Side-chain edits in a minibinder directed at a ferritin family protein

Target, a ferritin family protein from a Bacillota bacterium: MGNILKFALQMELDGKNFYHKLALHVKDSSHKKALLSLANDEEKHYHQIKAMLETDLNKDLDTEQLVGLQNVFQEQVFVVDYEQLSIIEIYQLALRFEELSVLFYRELAANSMDKAVKTVFIQLSEEEEMHRLQIWQLIQLLNRPEEWYPYLDL

Starting binder, 67 residues: MAENLDIVRFFLSIAEKSEYSAEILFDAFTVNYGLGIEFGSEIKSAEEFIEYLRELARRFEEEERRQ

In silico complex, binder last:
């Protein structure tokens, strides 16, 4: 559990940076603001997990020694050209990230023996599911007739 | 090393739960590079991704036993 929590901490940081990167490639202020809001939520999750882990360890965490996905899968290289992505494609990447995050936190909750810790991971998975649904709905709206736009409260 | 094995086993347990879970992980790791994952073009399906995870776990298990 401790190793998976340290990994979760790095994944939240990577998620924050991911949303910041997506926002850099978006011109529309409403979409940019939405992506930055997602980045802020990932930062909140980072601090929640960090505080929980440091409480359990009874010491400050050395974040320079965190294991990320690139440490585990280091011999694989895949490059995304964000400059060529449409706004729908940007939200499709965000959707994949949120789908992963829902599954990840559900598995953490299922594997947690501490009831308080389990409750935190359930709440995190529900927050990521809300993000997934919001992004999915935005994609559906962008793919449909413009008459839907008057009802969208951004 | 023990950290890597724990992480791979964790993702493998998610991927093995259902075809849906496997597709989500495959898409996230192979298409969405921005999560800090570096993943090559040799894996072309969720099934190949699961087999890659199994092989990676076996390699880390062997390394752990040699320590």
């Amino acid at each position: 559990m401790g190793n998976i929590l340290k990994f979760a901490l790095q994944m939240e940081l990577d998620g924050k940076n991911f949303y910041h990167k997506l926002a850099l490639h978006v011109k529309d202020s409403s979409h940019k603001k939405a992506l930055l809001s997602l980045a802020n939520d990932e930062e909140k999750h980072y601090h929640q997990i960090k505080a929980m882990l440091e409480t359990d360890l009874n010491k400050d965490l050395d974040t320079e020694q965190l294991v990320g996905l690139q440490n585990v899968f280091q011999e694989q290289v895949f490059v995304v050209d964000y400059e060529q992505l449409s706004i729908i494609e940007i939200y499709q990447l965000a959707l994949r990230f949120e789908e992963l995050s829902v599954l990840f936190y559900r598995e953490l909750a299922a594997n947690s023996m501490d009831k308080a810790v389990k409750t935190v991971f359930i709440q995190l998975s529900e927050e990521e599911e809300m993000h997934r649904l919001q992004i999915w709905q935005l994609i559906q709206l962008l793919n449909r007739p413009e008459e839907w736009y008057p009802y969208l409260d951004l | 090393m023990a950290e890597n094995l724990d992480i791979v086993r964790f993702f493998l347990s998610i991927a093995e739960k259902s075809e849906y879970s496997a597709e989500i992980l495959f898409d996230a790791f192979t298409v969405n590079y921005g999560l800090g994952i570096e993943f090559g073009s040799e894996i072309k399906s969720a099934e190949e991704f699961i087999e890659y995870l199994r092989e990676l776990a076996r390699r880390f298990e062997e390394e752990e036993r040699r320590q």

The site was a largely helical surface of the target, where nonpolar residues such as Ile4, Phe7, Phe73, Leu100 and Phe104 lay alongside the charged Arg96 and Glu107. In the starting design, the binder's first helix ran from target Asn3 to Glu107, its second lay against target Leu93, Arg96 and Leu100, and its third touched target Phe73. All structures and binding changes described here were computed, and none was measured in the lab. Each mutant was made from the current lead, initially the starting design, and compared with it.

F11P with G36I appeared in the prediction to compromise binding severely. Binder Phe11, in the first helix, had rested against target Phe7 and Phe104, whereas binder Gly36 sat in a loop without a steady target contact. The mutant could not be placed reliably on the target. Proline removes the aromatic ring and tends to break helices, a plausible cause, although isoleucine may also have strained the loop.

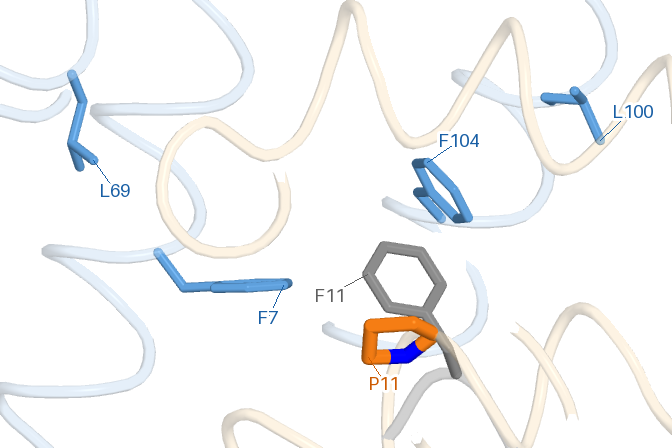
F11P is shown near target Phe7, Leu100 and Phe104, with the old side chain gray, the new one orange and target residues blue. The close-ups each come from a single predicted structure, whose polar contacts are dashed; the text follows the consensus of the predictions, so the two can differ.

According to the model, F11K with N32Y likely diminished binding greatly, and no dependable complex emerged. Lysine put a charge where binder Phe11 had met two target rings. Tyrosine replaced binder Asn32, in the second helix, which had touched target Leu93 and hydrogen-bonded to its backbone. Burying a charge is usually costly, but the two effects could not be separated.

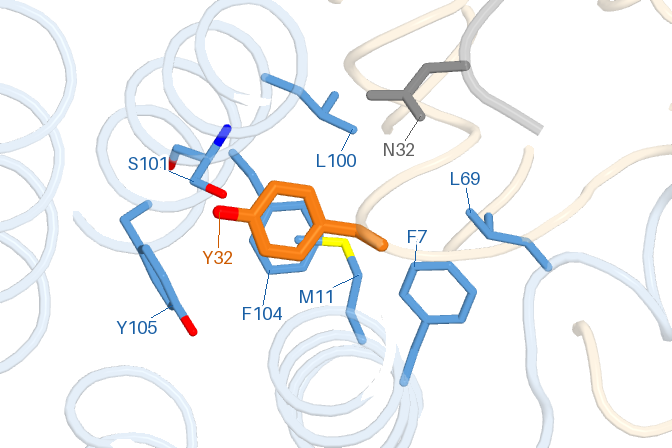
N32Y, overlaid on the earlier design's pose, is shown with target Phe7, Met11, Leu69, Leu100 and Phe104.

With E3S and E38P made, binding was predicted to be far poorer. Binder Glu3, early in the first helix, had lain against target Asn3, and binder Glu38, in a loop, against target Gln76. The new binding position was uncertain. Serine has less reach and proline restricts the backbone, but these modest contacts did not readily explain so large a loss.

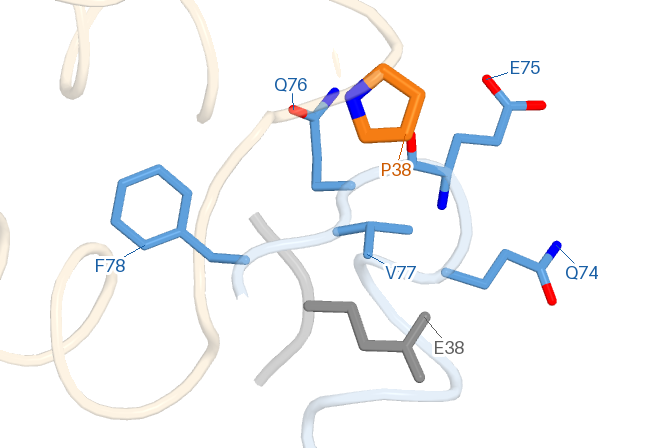
E38P, overlaid on the earlier design's pose, is shown with target residues Gln74 through Phe78.

The binder with E3F and I14P was expected to bind much less avidly than the current lead. Binder Ile14 had contacted target Leu103 and Glu107, and the mutant had no well-defined placement. Proline may have removed that packing and distorted the first helix, while the new binder Phe3 may have been a poor neighbour for the polar target Asn3.

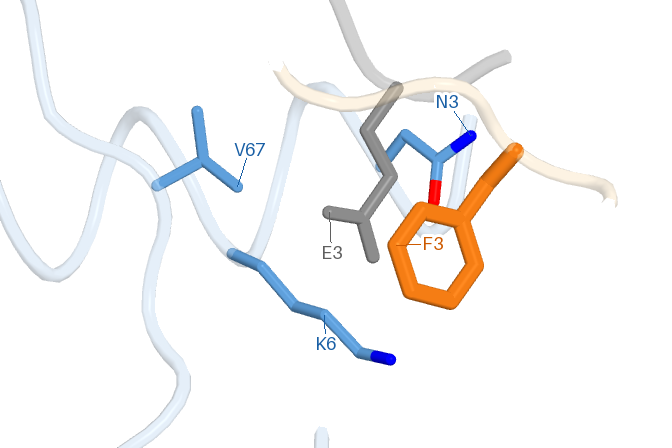
E3F, superposed on the earlier design's pose, is shown with target Asn3, Lys6 and Val67.

Mutant F11G/E38Q behaved in the model as a badly compromised binder, with no trustworthy bound arrangement. Glutamine kept roughly the shape of binder Glu38, the neighbour of target Gln76. Glycine, however, left no side chain to cover target Phe7 and Phe104 and favors helices poorly, making it the likelier cause.

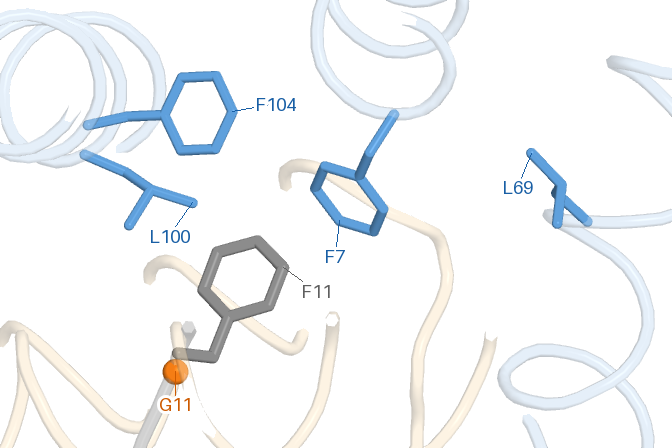
F11G is shown with target Phe7, Leu69, Leu100 and Phe104.

V31T with N32F appeared to boost predicted binding. Binder Phe32 gave up the asparagine's hydrogen bond to the target Leu93 backbone and nestled among target Phe18, Phe78, Leu93, Arg96 and Phe97. Binder Thr31, like the valine before it, only grazed the target, and binder Ile7 gained contact with target Ile4. The contacts suggested that a ring suited this largely aromatic patch better than a small amide, although neither edit was tested alone. Both were carried forward in the new lead.

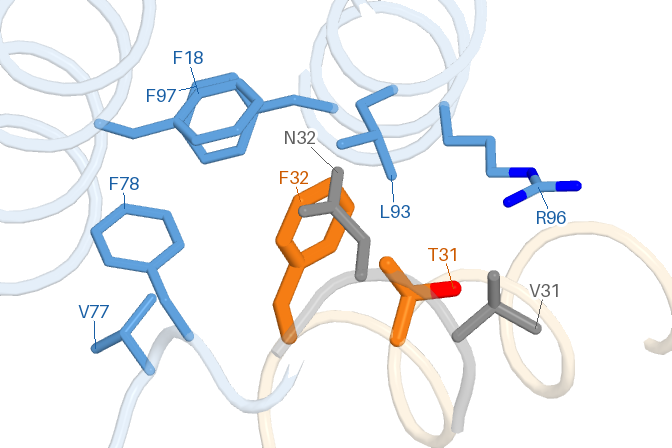
N32F and V31T are shown with target Phe18, Phe78, Leu93, Arg96 and Phe97.

By the model's account, I7L with D27E likely had no appreciable effect on binding. Binder Leu7 retained the isoleucine's contacts with target Ile4, Phe7 and Phe73 but lost Val72. Binder Glu27 formed a salt bridge with target Arg96, which the aspartate had simply leaned against in this lead. The hydrogen bond to target Asn3 passed from binder Asp6 to binder Asn4, and binder Tyr33 reached target Phe7. Gains and losses may have cancelled, and neither edit was kept.

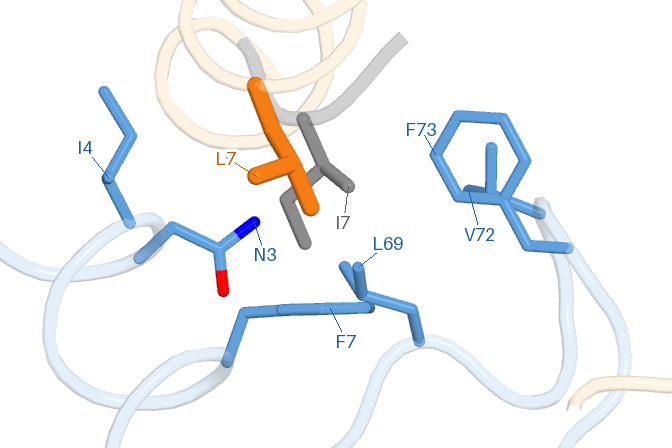
I7L is shown with target Ile4, Phe7, Val72 and Phe73.

Once T31N and L53K were introduced, modelled binding was far poorer, and the complex could not be predicted with confidence. Binder Thr31 had only brushed target Val80, Leu93 and Arg96, whereas binder Leu53, in the third helix, had rested on target Phe73. A charge in that nonpolar contact was the more obvious liability, though asparagine could also have weakened the second helix.

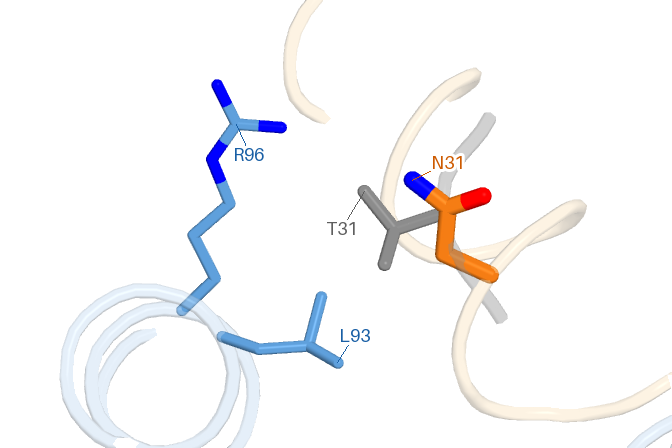
T31N is shown with target Leu93 and Arg96.

The binder carrying D6F and F32A was predicted to bind far less avidly than the current lead, and its placement was unresolved. The side chain of binder Phe6 could not reproduce the aspartate's hydrogen bond to target Asn3. Binder Ala32 was presumably too small to fill the space among target Phe18, Leu93 and Phe97. Either loss could have contributed.

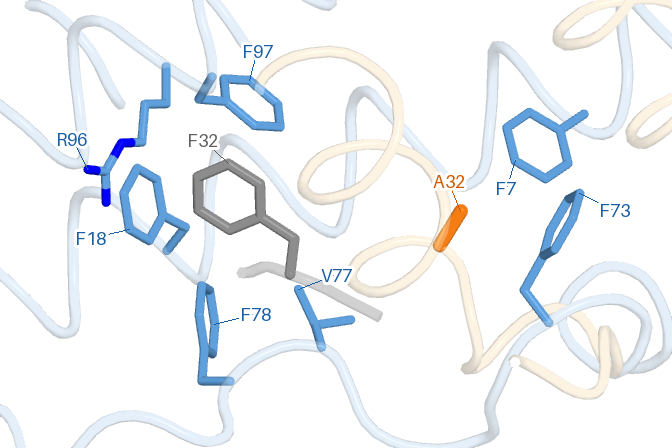
F32A, overlaid on the earlier design's pose, is shown with target Phe18, Phe78, Arg96 and Phe97.

Mutant E3S/F10R behaved computationally as a severely compromised binder. Binder Phe10 had spanned target Ile4, Phe104, Glu107 and Leu108, and no reliable new contacts could be assigned. Arginine probably suited this mostly nonpolar surface poorly, despite the nearby glutamate. However, E3S, beside target Asn3, had also been part of an earlier large loss and could not be assumed harmless.

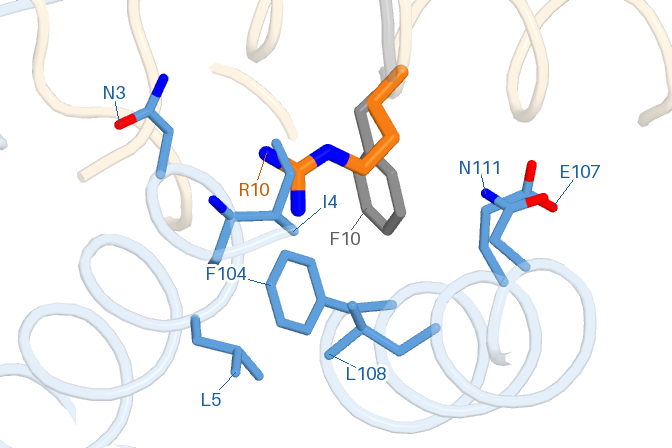
F10R, superposed on the earlier design's pose, is shown with target Ile4, Phe104, Glu107 and Leu108.

The F11Y/I14K mutant was computed to be a much weaker binder than the current lead, without a settled position on the target. Binder Phe11 had sat among target Phe7, Phe73 and Phe104, where an added hydroxyl might lack a partner. Lysine in place of binder Ile14 could in principle pair with target Glu107, but would probably cover target Leu103 less well. The pairing left open whether tyrosine alone was tolerable.

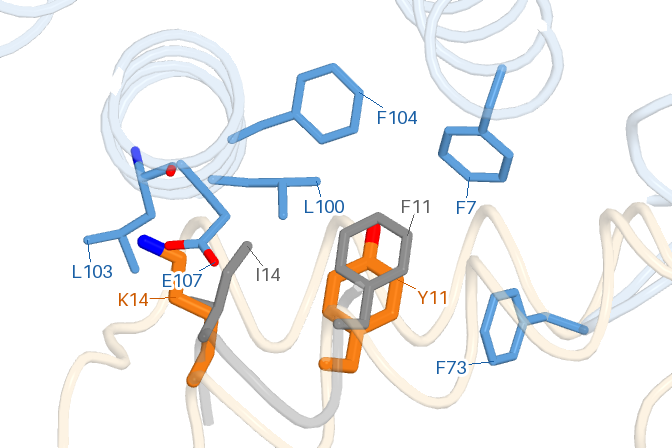
F11Y and I14K, overlaid on the earlier design's pose, are shown with target Phe7, Phe73, Leu103, Phe104 and Glu107.

In the calculation, A28V with F29M appeared to compromise binding heavily. In the second helix, binder Ala28 had touched target Leu100, and valine added target Arg96 and Phe97. Binder Met29 kept the phenylalanine's contact with target Phe73 and added Leu69. These wider contacts did not explain the loss. The branched valine may have crowded a close approach between helices, or the flexible methionine may have given less support than a ring.

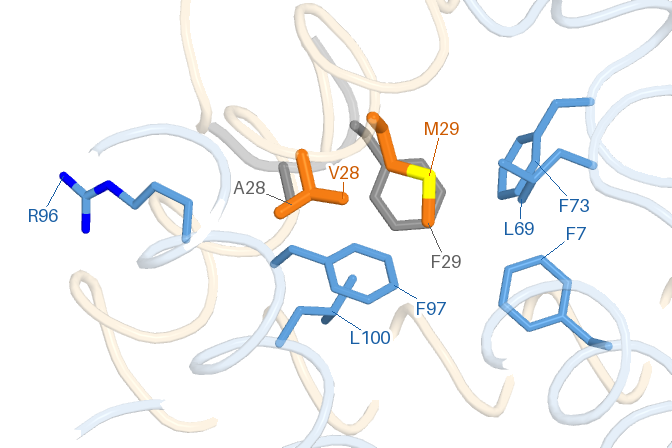
A28V and F29M are shown with target Leu69, Phe73, Arg96, Phe97 and Leu100.

The model indicated that Y20E with E51A likely enhanced binding. Binder Tyr20, in the second helix, had only skimmed target Glu99, and the glutamate replacing it made no persistent target contact. Neither glutamate nor alanine did so at binder position 51, in the third helix. The contacts thus offered no explanation, although altered helix stability or charge distribution was possible. This mutant became the current lead, retaining V31T and N32F.

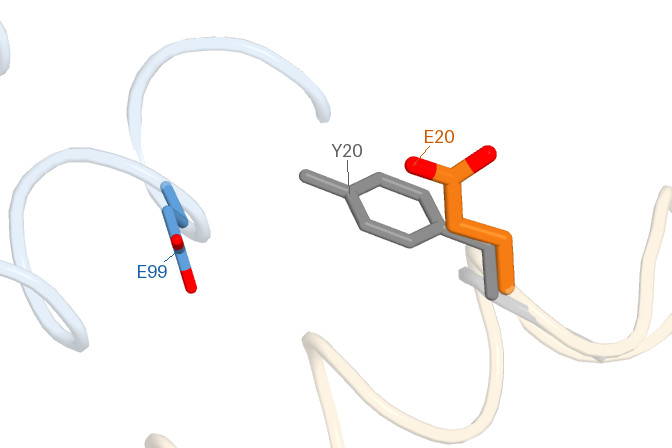
Y20E is shown with target Glu99.

With E3T and R59K made, binding was expected to be comparable. Binder Glu3 had touched target Asn3 and formed a salt bridge with target Lys6. Threonine lost the bridge, but added a hydrogen bond to target Asn3 and a contact with target Val67, apparently an even exchange. Binder Lys59, like the arginine, scarcely reached target Gln74 from the third helix. The edits were not retained.

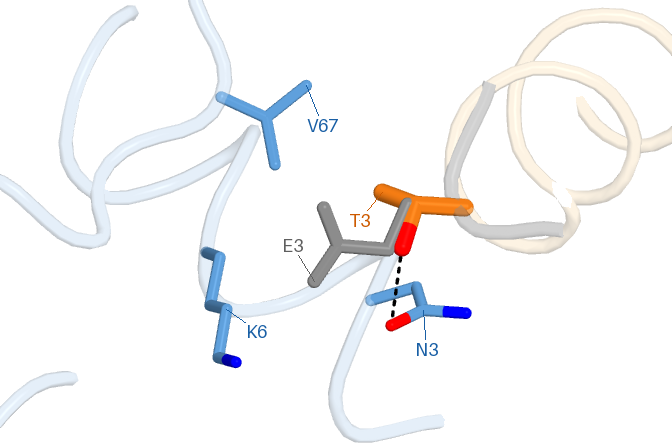
E3T is shown with target Asn3, Lys6 and Val67.

The binder with I7L and F60Y was predicted to bind less avidly than the current lead. Binder Leu7 held target Ile4 and Phe7 but lost Val67 and Val72, while binder Tyr60, in the third helix, lost the phenylalanine's contact with target Gln74. Polar links from binder Asn4, Asp6 and Asp27 also disappeared, and new contacts by binder Glu3, Phe32 and Tyr33 evidently did not compensate. The earlier neutral result with I7L cast some suspicion on F60Y, but that had involved a different lead and partner edit.

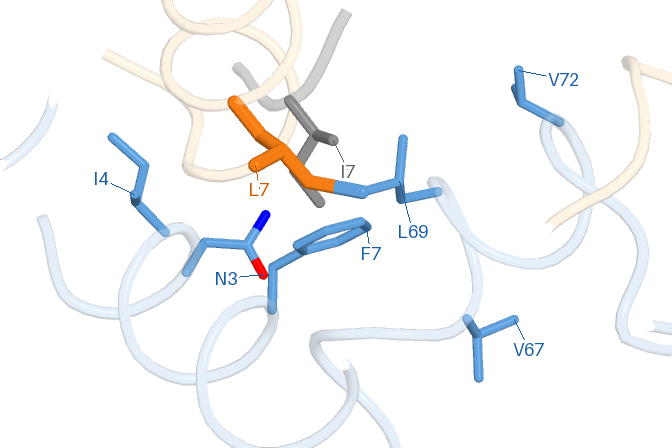
I7L is shown with target Ile4, Phe7, Val67 and Val72.

Mutant E3Q/F32K behaved as a compromised binder in the prediction. Binder Gln3 stayed against target Asn3 and reached Val67, but lost the salt bridge to target Lys6. Binder Lys32 left the patch of target Phe18, Leu93 and Phe97 and made only glancing contact with Phe78. Binder Asp27 and Ala28 also parted from target Arg96, although gains elsewhere included a backbone hydrogen bond between binder Gly36 and target Phe78. Vacating the aromatic patch was a plausible cause, though not one tested separately.

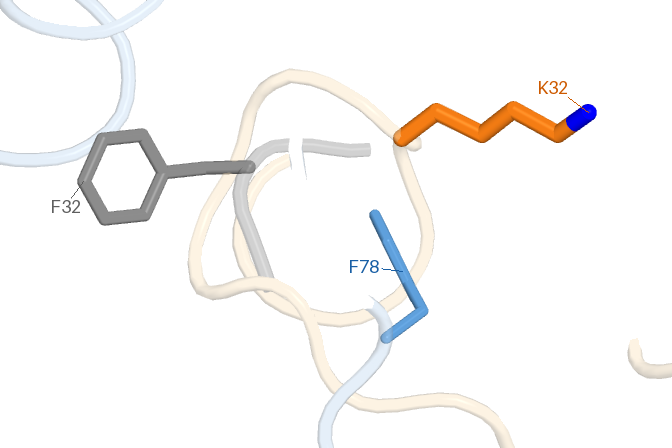
F32K is shown with target Phe78, with the old binder overlaid on the new pose.

The N4T/G34Y mutant was modelled as a weaker binder than the current lead. Binder Asn4 had hydrogen-bonded to the backbone of target Asn71 and touched Val72, whereas threonine merely brushed target Gly68. In the loop, binder Gly34 had lightly met target Gln76 and Phe78, and tyrosine found no steady partner. The binder shifted, with its Thr31 and Phe32 gaining contacts around target Arg96 while its Asp27 lost packing there and its Ile7 lost target Val67 and Val72. Either the missing hydrogen bond or a less flexible loop could have caused the movement.

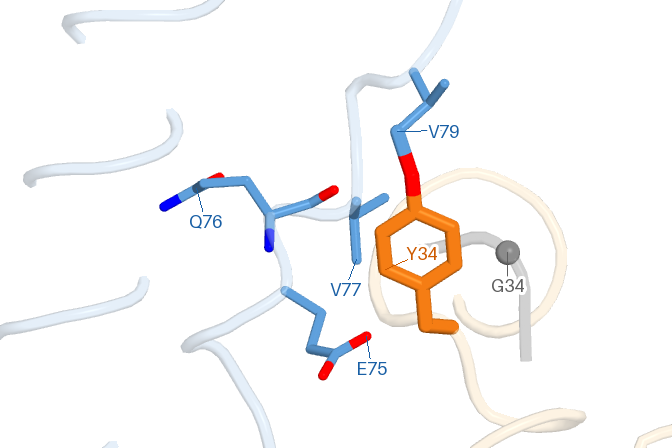
G34Y is shown with target Glu75, Gln76, Val77 and Val79, with the old binder overlaid on the new pose.

The best design overall carried Y20E, V31T, N32F and E51A. It was predicted to bind far better than the starting design, and its interface was modelled with confidence.

Final binder: MAENLDIVRFFLSIAEKSEESAEILFDAFTTFYGLGIEFGSEIKSAEEFIAYLRELARRFEEEERRQ

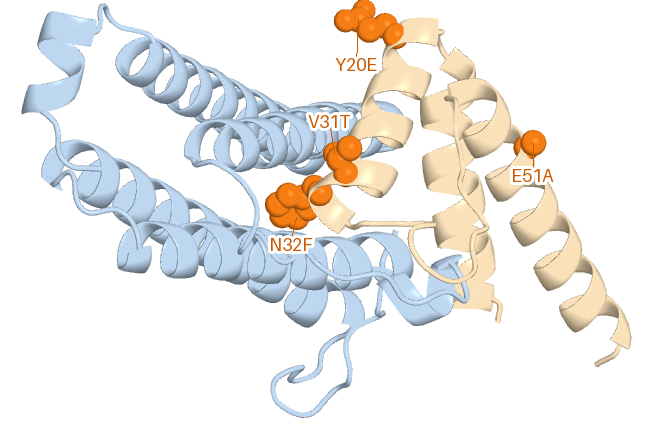
The whole final complex is shown with the target pale blue, the binder pale orange and the side chains that differ from the start as orange spheres.

The predictions favored a binder that covered this target's aromatic and aliphatic surface with nonpolar side chains. On the first helix, these were binder Ile7, Phe10, Phe11 and Ile14, against target Ile4, Phe7, Leu103 and Phe104. On the second, they were a small Ala28 against target Leu100, an aromatic Phe29 against target Phe73, and Phe32 among target Phe18, Leu93 and Phe97. Binder Tyr33 and Tyr52 combined ring packing with hydrogen bonds to target Asp14 and Glu75, respectively, and binder Leu35, Leu56 and Phe60 covered the stretch from target Phe73 to Glu75. Around this core, the favored design paired binder Glu3, Lys17 and Asp27 with the opposite charges of target Lys6, Glu107 and Arg96, and used binder Asn4, Asp6 and Ser13 for hydrogen bonds. Binder Glu20 and Ala51 were favored together without steady target contacts.

The predictions disfavored mutants that put proline or glycine into the first helix, placed charges at nonpolar contacts, removed the ring at binder position 32, or replaced loop glycines with bulky residues. Additional contacts alone did not guarantee better predicted binding. Because every mutant carried two edits, these preferences for individual positions remained inferences.